Designing a nanobody against HECTD4

A methionine, flexible and hydrophobic, sits among several leucines at the end of a short helix in the target, the human probable E3 ubiquitin-protein ligase HECTD4.

Target sequence: SGGDPTYAFNIRFTGEEVHGTSGSFRHFLWQVCKELQSSSLSLLLLCPSSAVNKNKGKYILTPSPITYGEEQLLHFLGQLLGIAIRADVPLPLDLLPSFWKTLVGEPLDPEQDLQEADILTYNYVKKFESINDETELEALCAEIASQHLATESPDSPNKPCCRFTYLTMTGEEVELCSRGRHILVAWENKDIYAAAIRSLRLRELQNVECVTAVRAGLGSIIPLQLLTMLSPLEMELRTCGLPYINLEFLKAHTMYQVGLMETDQHIEFFWGALEMFTQEELCKFIKFACNQERIPFTCPCKDGGPDTAHVPPYPMKIAPPDGTAGSPDSRYIRVETCMFMIKLPQYSSLEIMLEKLRCAIHYREDPLSG

Starting nanobody: ELQLVESGGGLVQAGGSLTVSCAASGFTFSDYWMGWSRQAPGKERELVAGIGTGGSTYYADTVKGRFTISRDNAKNTLYLQMNSLKPEDTAMYYCAKGHSDIFTGPDYWGQGTQVTVSG

A model of the two together, with the target as the first chain:
Amino acid sequence: SGGDPTYAFNIRFTGEEVHGTSGSFRHFLWQVCKELQSSSLSLLLLCPSSAVNKNKGKYILTPSPITYGEEQLLHFLGQLLGIAIRADVPLPLDLLPSFWKTLVGEPLDPEQDLQEADILTYNYVKKFESINDETELEALCAEIASQHLATESPDSPNKPCCRFTYLTMTGEEVELCSRGRHILVAWENKDIYAAAIRSLRLRELQNVECVTAVRAGLGSIIPLQLLTMLSPLEMELRTCGLPYINLEFLKAHTMYQVGLMETDQHIEFFWGALEMFTQEELCKFIKFACNQERIPFTCPCKDGGPDTAHVPPYPMKIAPPDGTAGSPDSRYIRVETCMFMIKLPQYSSLEIMLEKLRCAIHYREDPLSG
Amino acid sequence: ELQLVESGGGLVQAGGSLTVSCAASGFTFSDYWMGWSRQAPGKERELVAGIGTGGSTYYADTVKGRFTISRDNAKNTLYLQMNSLKPEDTAMYYCAKGHSDIFTGPDYWGQGTQVTVSG
Repeated sequence: SGGDPTYAFNIRFTGEEVHGTSGSFRHFLWQVCKELQSSSLSLLLLCPSSAVNKNKGKYILTPSPITYGEEQLLHFLGQLLGIAIRADVPLPLDLLPSFWKTLVGEPLDPEQDLQEADILTYNYVKKFESINDETELEALCAEIASQHLATESPDSPNKPCCRFTYLTMTGEEVELCSRGRHILVAWENKDIYAAAIRSLRLRELQNVECVTAVRAGLGSIIPLQLLTMLSPLEMELRTCGLPYINLEFLKAHTMYQVGLMETDQHIEFFWGALEMFTQEELCKFIKFACNQERIPFTCPCKDGGPDTAHVPPYPMKIAPPDGTAGSPDSRYIRVETCMFMIKLPQYSSLEIMLEKLRCAIHYREDPLSG
Repeated sequence: ELQLVESGGGLVQAGGSLTVSCAASGFTFSDYWMGWSRQAPGKERELVAGIGTGGSTYYADTVKGRFTISRDNAKNTLYLQMNSLKPEDTAMYYCAKGHSDIFTGPDYWGQGTQVTVSG
């Protein structure tokens, strides 16, 4: 249909020949991932716990009935995951652990995964589970009724607190059982009510139809039958890399071009400046330097022995600038993103290095600059 | 230096059980997925079981429910417990060391151990 966002992603991938990557390709994948995690596509939903600063910025697959267009987008997401694996290009996707569990076929944990995805619902359910007598239940239901009146929601002006209904993660009120809108929560059924809410959330997280579509796309790139050998964490690492920048790891694997040494004064300023960066700033630095927000997860070298598995496939390199015109302090940092190479002027102080690095990461997010 | 040494093969009656094992050396065993491939006369080598670094497993449909793969990282040893054996399970069984990219397939095999199921 016209206006369907899937037309924006009608891109063909060959899979077989995705080799070490240009800066343009990495920037393209970054843009696609940002768009997938935007409110304009409704494919991914920020997990409810993010509203209370738990798992902030983590997404799940939107738990809603799947349309044909959404099925195609989910298939495409699966293809992206496969391409990330084959190309060693980490995708900047921030997906909840429950997604990775369902992708590889590991069962969800009804306590941990619910708590991580939706702490407010978890706490609500735990309140009902902890009640030991009918007086406590009556007090809780009165408290809930008071909160609904105070919220002034037009969708619940007469919502009797504690009927067998609940809001889905997308905000739709659904019945927890047949004729749930007509069933009051009472002492004799409070545990069934709590269990029904748990079941609702766990079904939303399991999201069988959406996960099936993602797996179909992934299967067009890699053999799905082997996924059962991966843990959820391993799958996340192979597709998305580490979600944080480990500065000591980066420093330990940085190479210095001819004429430079780790102990050179401006190199010490460089690392000193990066030690002052927040994780957000470090991600922008990596994006500036090689057109991706994450350092690739280390894959063993094909020709290396067993113990070379910890070498990055393309380490960061620091090189002198191409020219010598003018004062070093007046020059800008240049990069060759395809090579992960930083052409670093011999700045005269930490303060200048910090200023120049911050300038580069805030004003030069163009992947073709260099 | 890198070595995979299989043992435990032999002749067994249909319906019987057998355990084969693989002693690994020359690499950091816990960093790699491991598996068992088999090759019957006139057939291509097939992966029948695999186990990831975290212990998650794969089984081919022809053996699922009958075979169990396990690993002991402290002993650098891989095991395959084969139950309810059938004559079609007769094959040379190879210990396989995986590539770090699980989807590239194994990058090293042992010499194999023969399993023959009679009856």

All structures and binding outcomes here are computational estimates, and none has been measured. Numbering runs sequentially along each chain, without an antibody scheme. Each round edits the best design so far, called the template.

Round 1. Y32F+I51M+G52L+T57Q, in the binding loops CDR1 and CDR2, leaves predicted binding as poor as before. Neither design settles into a reliable pose, so there are no trustworthy contacts to interpret. The starting nanobody remains the template.

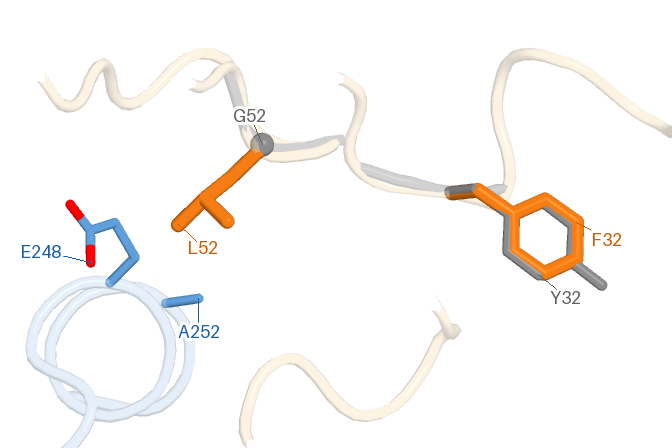
Y32F and G52L near target Glu248 and Ala252, with the old binder laid onto the new pose, old side chains gray, new ones orange and target residues blue. The close-ups each come from a single predicted structure, whose polar contacts are dashed; only those that persist from model to model count as bonds in the text.

Round 2. Y32M+T57L+H99E+F103Y spans all three CDRs, and predicted binding is unchanged. The nanobody still cannot be placed with confidence, so the result says little about any one side chain. These edits are dropped.

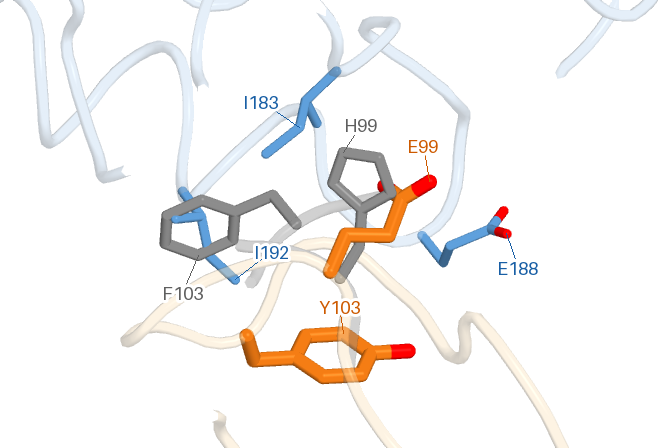
F103Y and H99E near target Ile183, Glu188 and Ile192, with the old binder overlaid on the new pose.

Round 3. With G52S+G54Y+S56R+H99S, the nanobody is predicted to bind far more tightly. A defined pose appears around target Met229. In CDR2, Ser52 rests against that methionine, while Arg56 lies along target Met229, Leu230 and Ser231, forms a salt bridge with Glu106 and hydrogen-bonds to the backbone of Thr228 and Leu230. Arginine suits such a spot, with a long stem for packing and a charged tip that donates hydrogen bonds. Binder Tyr54 and Ser99 make no consistent contact. Arg56 is thus the likeliest contributor, though it is not tested alone. All four edits enter the template.

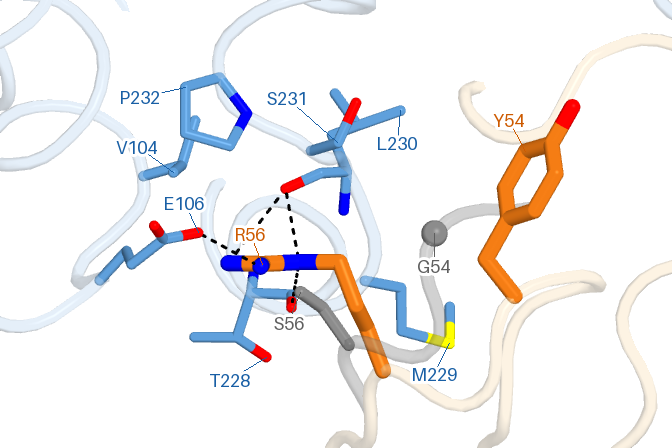
S56R and G54Y, with target Glu106 and the stretch from Thr228 to Pro232.

Round 4. Y54R is expected to help slightly. Where the CDR2 tyrosine has no stable partner, arginine forms a salt bridge with target Glu234, which may account for the gain. Binder Phe103 also trades contact with target Arg238 for Leu226. The edit is kept.

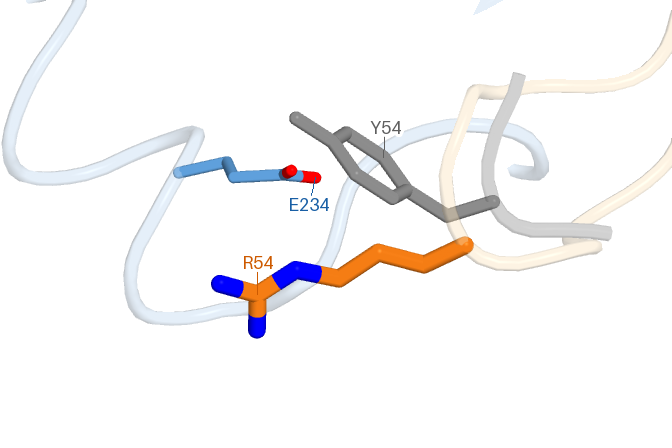
Y54R beside target Glu234.

Round 5. S100L, in CDR3, leaves predicted binding about the same. Serine touches target Pro300 and hydrogen-bonds to its backbone, whereas leucine lies against Lys302 and Gly304, with a main-chain hydrogen bond to Lys302. CDR1 gains contacts on the same target loop, but binder Phe103 loses target Leu226. Gains and losses may cancel, and the template stands.

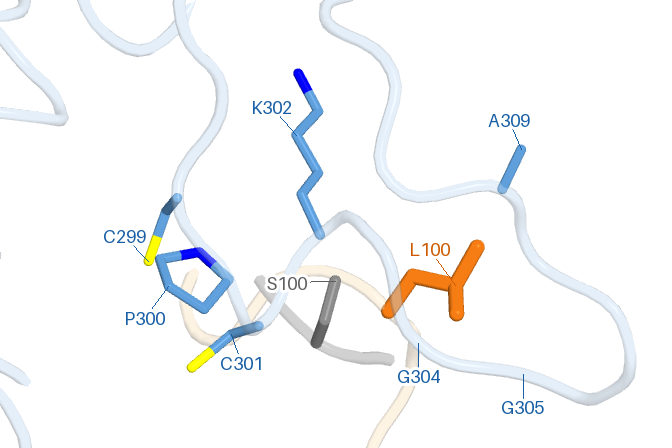
S100L with target loop residues including Pro300, Lys302 and Gly304.

Round 6. R54G+I102F makes no appreciable difference to predicted binding. Binder Phe102 keeps the isoleucine's hydrophobic partners, target Leu226, Met229 and Leu230, and adds Arg238, while CDR1 picks up loop contacts. However, two salt bridges disappear: binder Arg54 to target Glu234, and binder Asp101 to target Arg238. The larger ring seems tolerated, but neither edit is kept.

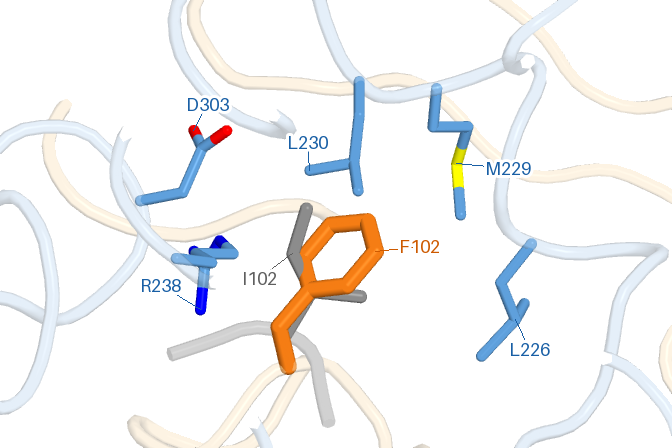
I102F with target Leu226, Met229, Leu230 and Arg238.

Round 7. R54G alone also leaves predicted binding essentially unchanged. The pose shifts and the bridge to target Glu234 is lost at no evident cost, so that bridge appears less valuable than round 4 suggests. The template retains Arg54.

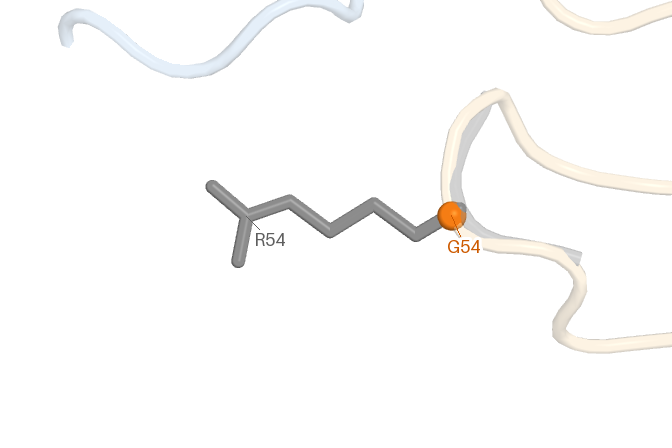
R54G, with the old binder overlaid on the new pose and no target residue close enough to draw.

Round 8. S99T+S100Y, in CDR3, improves predicted binding. Tyr100 exchanges the serine's contacts with target Pro300 for packing against Cys299 and Lys302, while Thr99 has no regular partner where serine grazes target Cys301. The pose moves, and binder Phe103 regains target Arg238. A broad ring may cover this loop better than serine or leucine does, but the two edits cannot be separated. Both are carried forward.

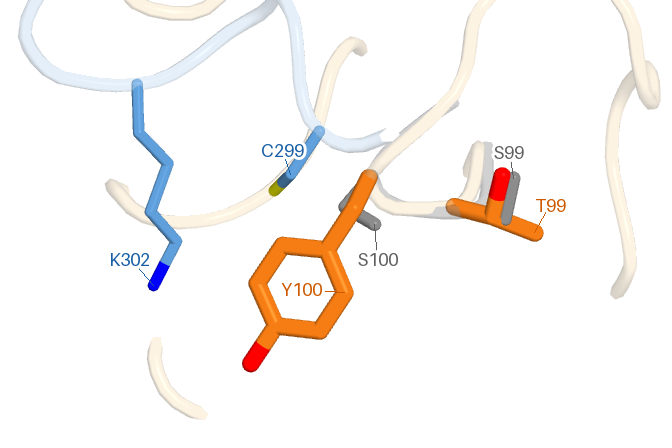
S100Y and S99T near target Cys299 and Lys302, with the old binder overlaid on the new pose.

Round 9. D31S+R54G+T99E is expected to hurt. Binder position 31 leaves target Lys302, Glu99 only brushes that lysine, and position 54 loses its salt bridge, which in this template is with target Asp303. Since R54G is neutral in the earlier template, suspicion falls on the longer, charged side chain at 99, although the lost bridge could matter in this pose. The edits are discarded.

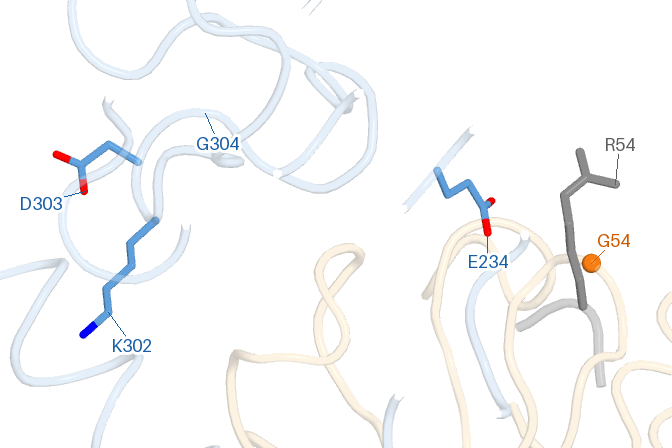
R54G with target Glu234, Lys302, Asp303 and Gly304.

Round 10. The Y100W+F103M variant is predicted to bind far more weakly. Binder Phe103 contacts target Ile85, Ile222, Leu230 and Arg238, but methionine reaches only Ile222 and Leu230. Binder Trp100 keeps target Cys299 and swaps Lys302 for Pro300, and binder Ile102 loses target Leu226. A slim, flexible chain probably fills the hydrophobic patch less well than a ring, though tryptophan's bulk may share the blame. The template stays.

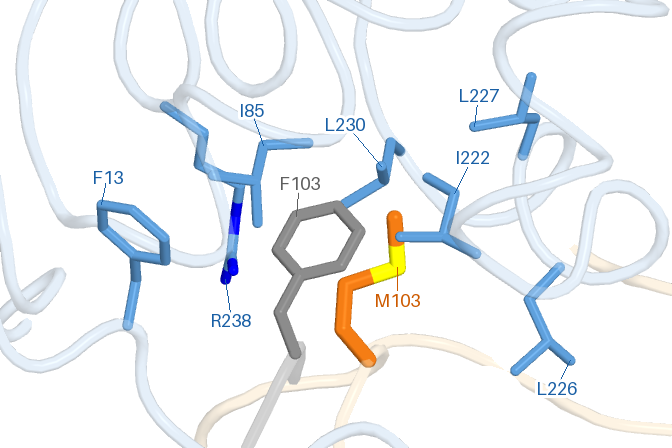
F103M among target residues including Ile85, Ile222, Leu230 and Arg238.

Round 11. With D31S+Y32N+G50A, predicted binding is slightly improved. In CDR2, alanine's methyl group turns a glancing contact with target Met229 into packing, a plausible source of the gain. In CDR1, Ser31 touches target Lys302 as aspartate does, and position 32 remains without a steady partner. As the pose adjusts, binder Asp101 packs against target Arg238, while binder Ser52, Ile102 and Phe103 give up some contact. All three edits join the template.

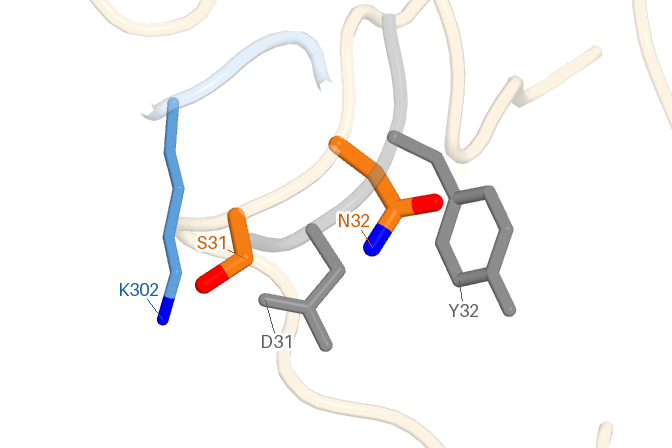
D31S and Y32N beside target Lys302.

Round 12. S30K+N32Y, in CDR1, is expected to hurt slightly. Lys30 merely skims target Cys301 and Lys302, and neither residue at 32 engages the target. Binder Tyr58 loses target Leu226, while binder Ile102 regains target Leu230. These contacts offer no clear explanation, and the pair is dropped.

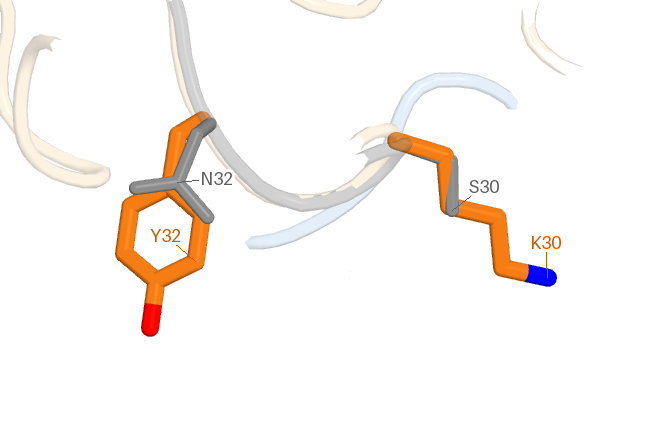
S30K and N32Y, with the old binder overlaid on the new pose and no target residue within drawing range.

Round 13. After Y58V, in CDR2, predicted binding holds about level. Valine keeps target Gln225 and Met229 but lacks the tyrosine's reach to Pro5 and Leu226. In the shifted pose, the binder's framework backbone gains hydrogen bonds to target Thr6 and Asn10, perhaps compensating. Tyr58 stays in the template.

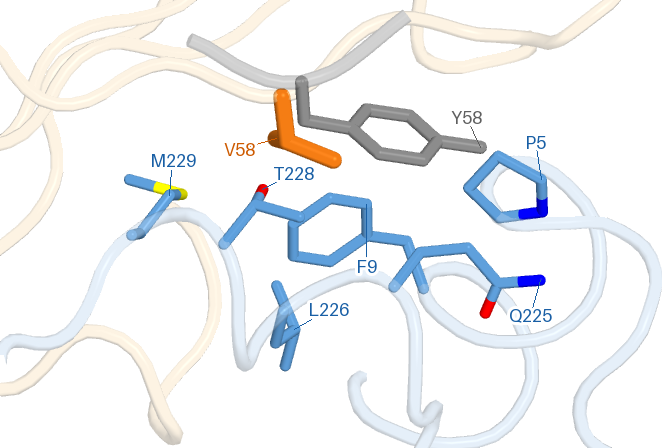
Y58V with target Pro5, Gln225, Leu226 and Met229.

Round 14. N32Y+T99S+Y100F reduces predicted binding. The template's Thr99 now makes a main-chain hydrogen bond with target Cys301, which Ser99 lacks. The ring at 100 moves from target Thr298 to Pro300, and binder Tyr32 only grazes target Lys302. Threonine's branching may help shape CDR3, but the missing tyrosine hydroxyl at 100 or the edit at 32 could also contribute. None is kept.

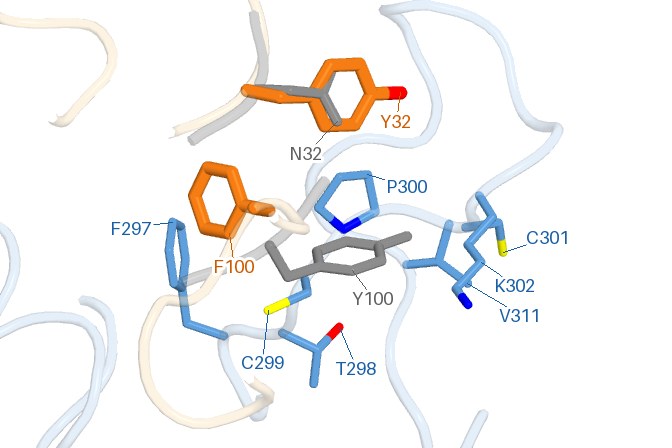
Y100F and N32Y with target Phe297 through Lys302 and Val311.

Round 15. N32Y+R54G+T99N is predicted to weaken binding. Binder positions 32 and 54 have no lasting contact before or after. Asn99 loses the main-chain bond to target Cys301, and binder Asp101 no longer packs against target Arg238. This again suggests a role for threonine at 99 without isolating it. The template is retained.

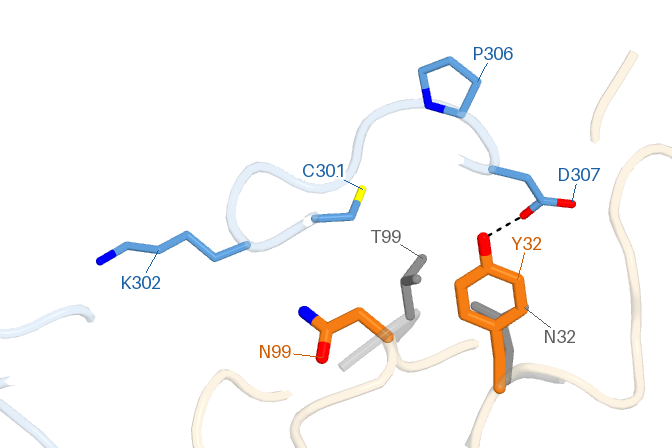
N32Y and T99N with target Cys301, Lys302, Pro306 and Asp307.

Round 16. S30K alone leaves predicted binding about where it is. Neither serine nor lysine holds a contact with the target, and the edit is not adopted. By inference, the small loss in round 12 comes from N32Y or from the combination.

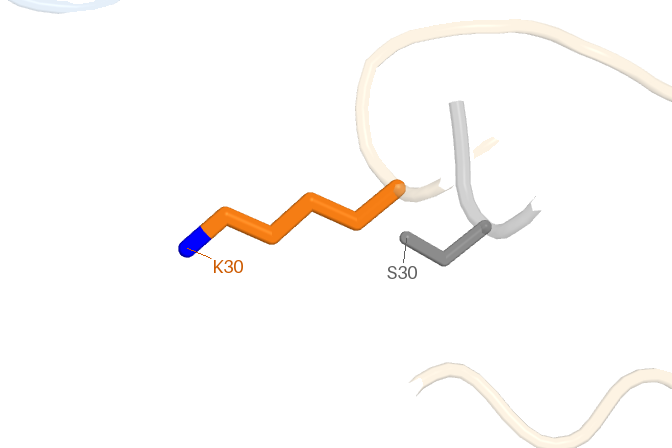
S30K, with no target residue near enough to draw.

The best design is the template from round 11, which carries D31S+Y32N+G50A+G52S+G54R+S56R+H99T+S100Y. It is predicted to bind far more tightly than the start, with moderate confidence in the modelled interface.

Final nanobody: ELQLVESGGGLVQAGGSLTVSCAASGFTFSSNWMGWSRQAPGKERELVAAISTRGRTYYADTVKGRFTISRDNAKNTLYLQMNSLKPEDTAMYYCAKGTYDIFTGPDYWGQGTQVTVSG

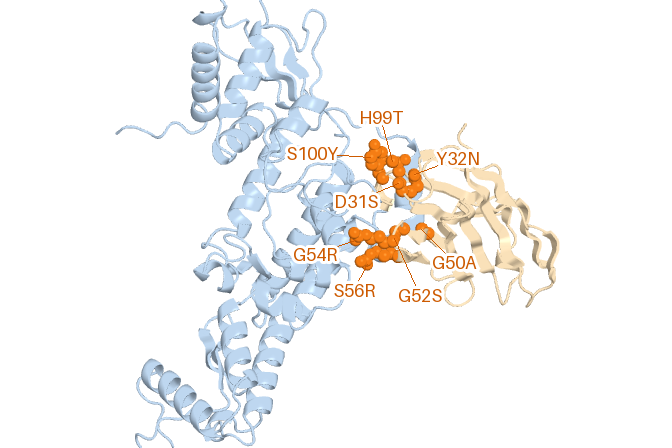
The final complex, with the target pale blue, the binder pale orange and side chains that differ from the start as orange spheres.

The predictions favor hydrophobic cover for target Leu226, Met229 and Leu230, supplied by binder Ala50, Tyr58, Ile102 and an aromatic Phe103, which also reaches target Ile85 and Ile222. Valine at 58 and phenylalanine at 102 appear tolerated. Complementary charges border this patch: binder Arg56 pairs with target Glu106, and binder Asp101 with target Arg238. Binder Trp33, Leu47 and Pro106 gather around target Phe9, although no edit tests them.

Along the target loop from Thr298 to Lys302, the predictions favor binder Thr99 with Tyr100, supported by main-chain hydrogen bonds from CDR3 to target Cys299 and Cys301. Positive charge at binder position 30 or 54 is expected to add little. The changes to avoid, each seen only alongside other edits, are replacing Thr99, restoring tyrosine at 32 and, above all, combining tryptophan at 100 with methionine at 103.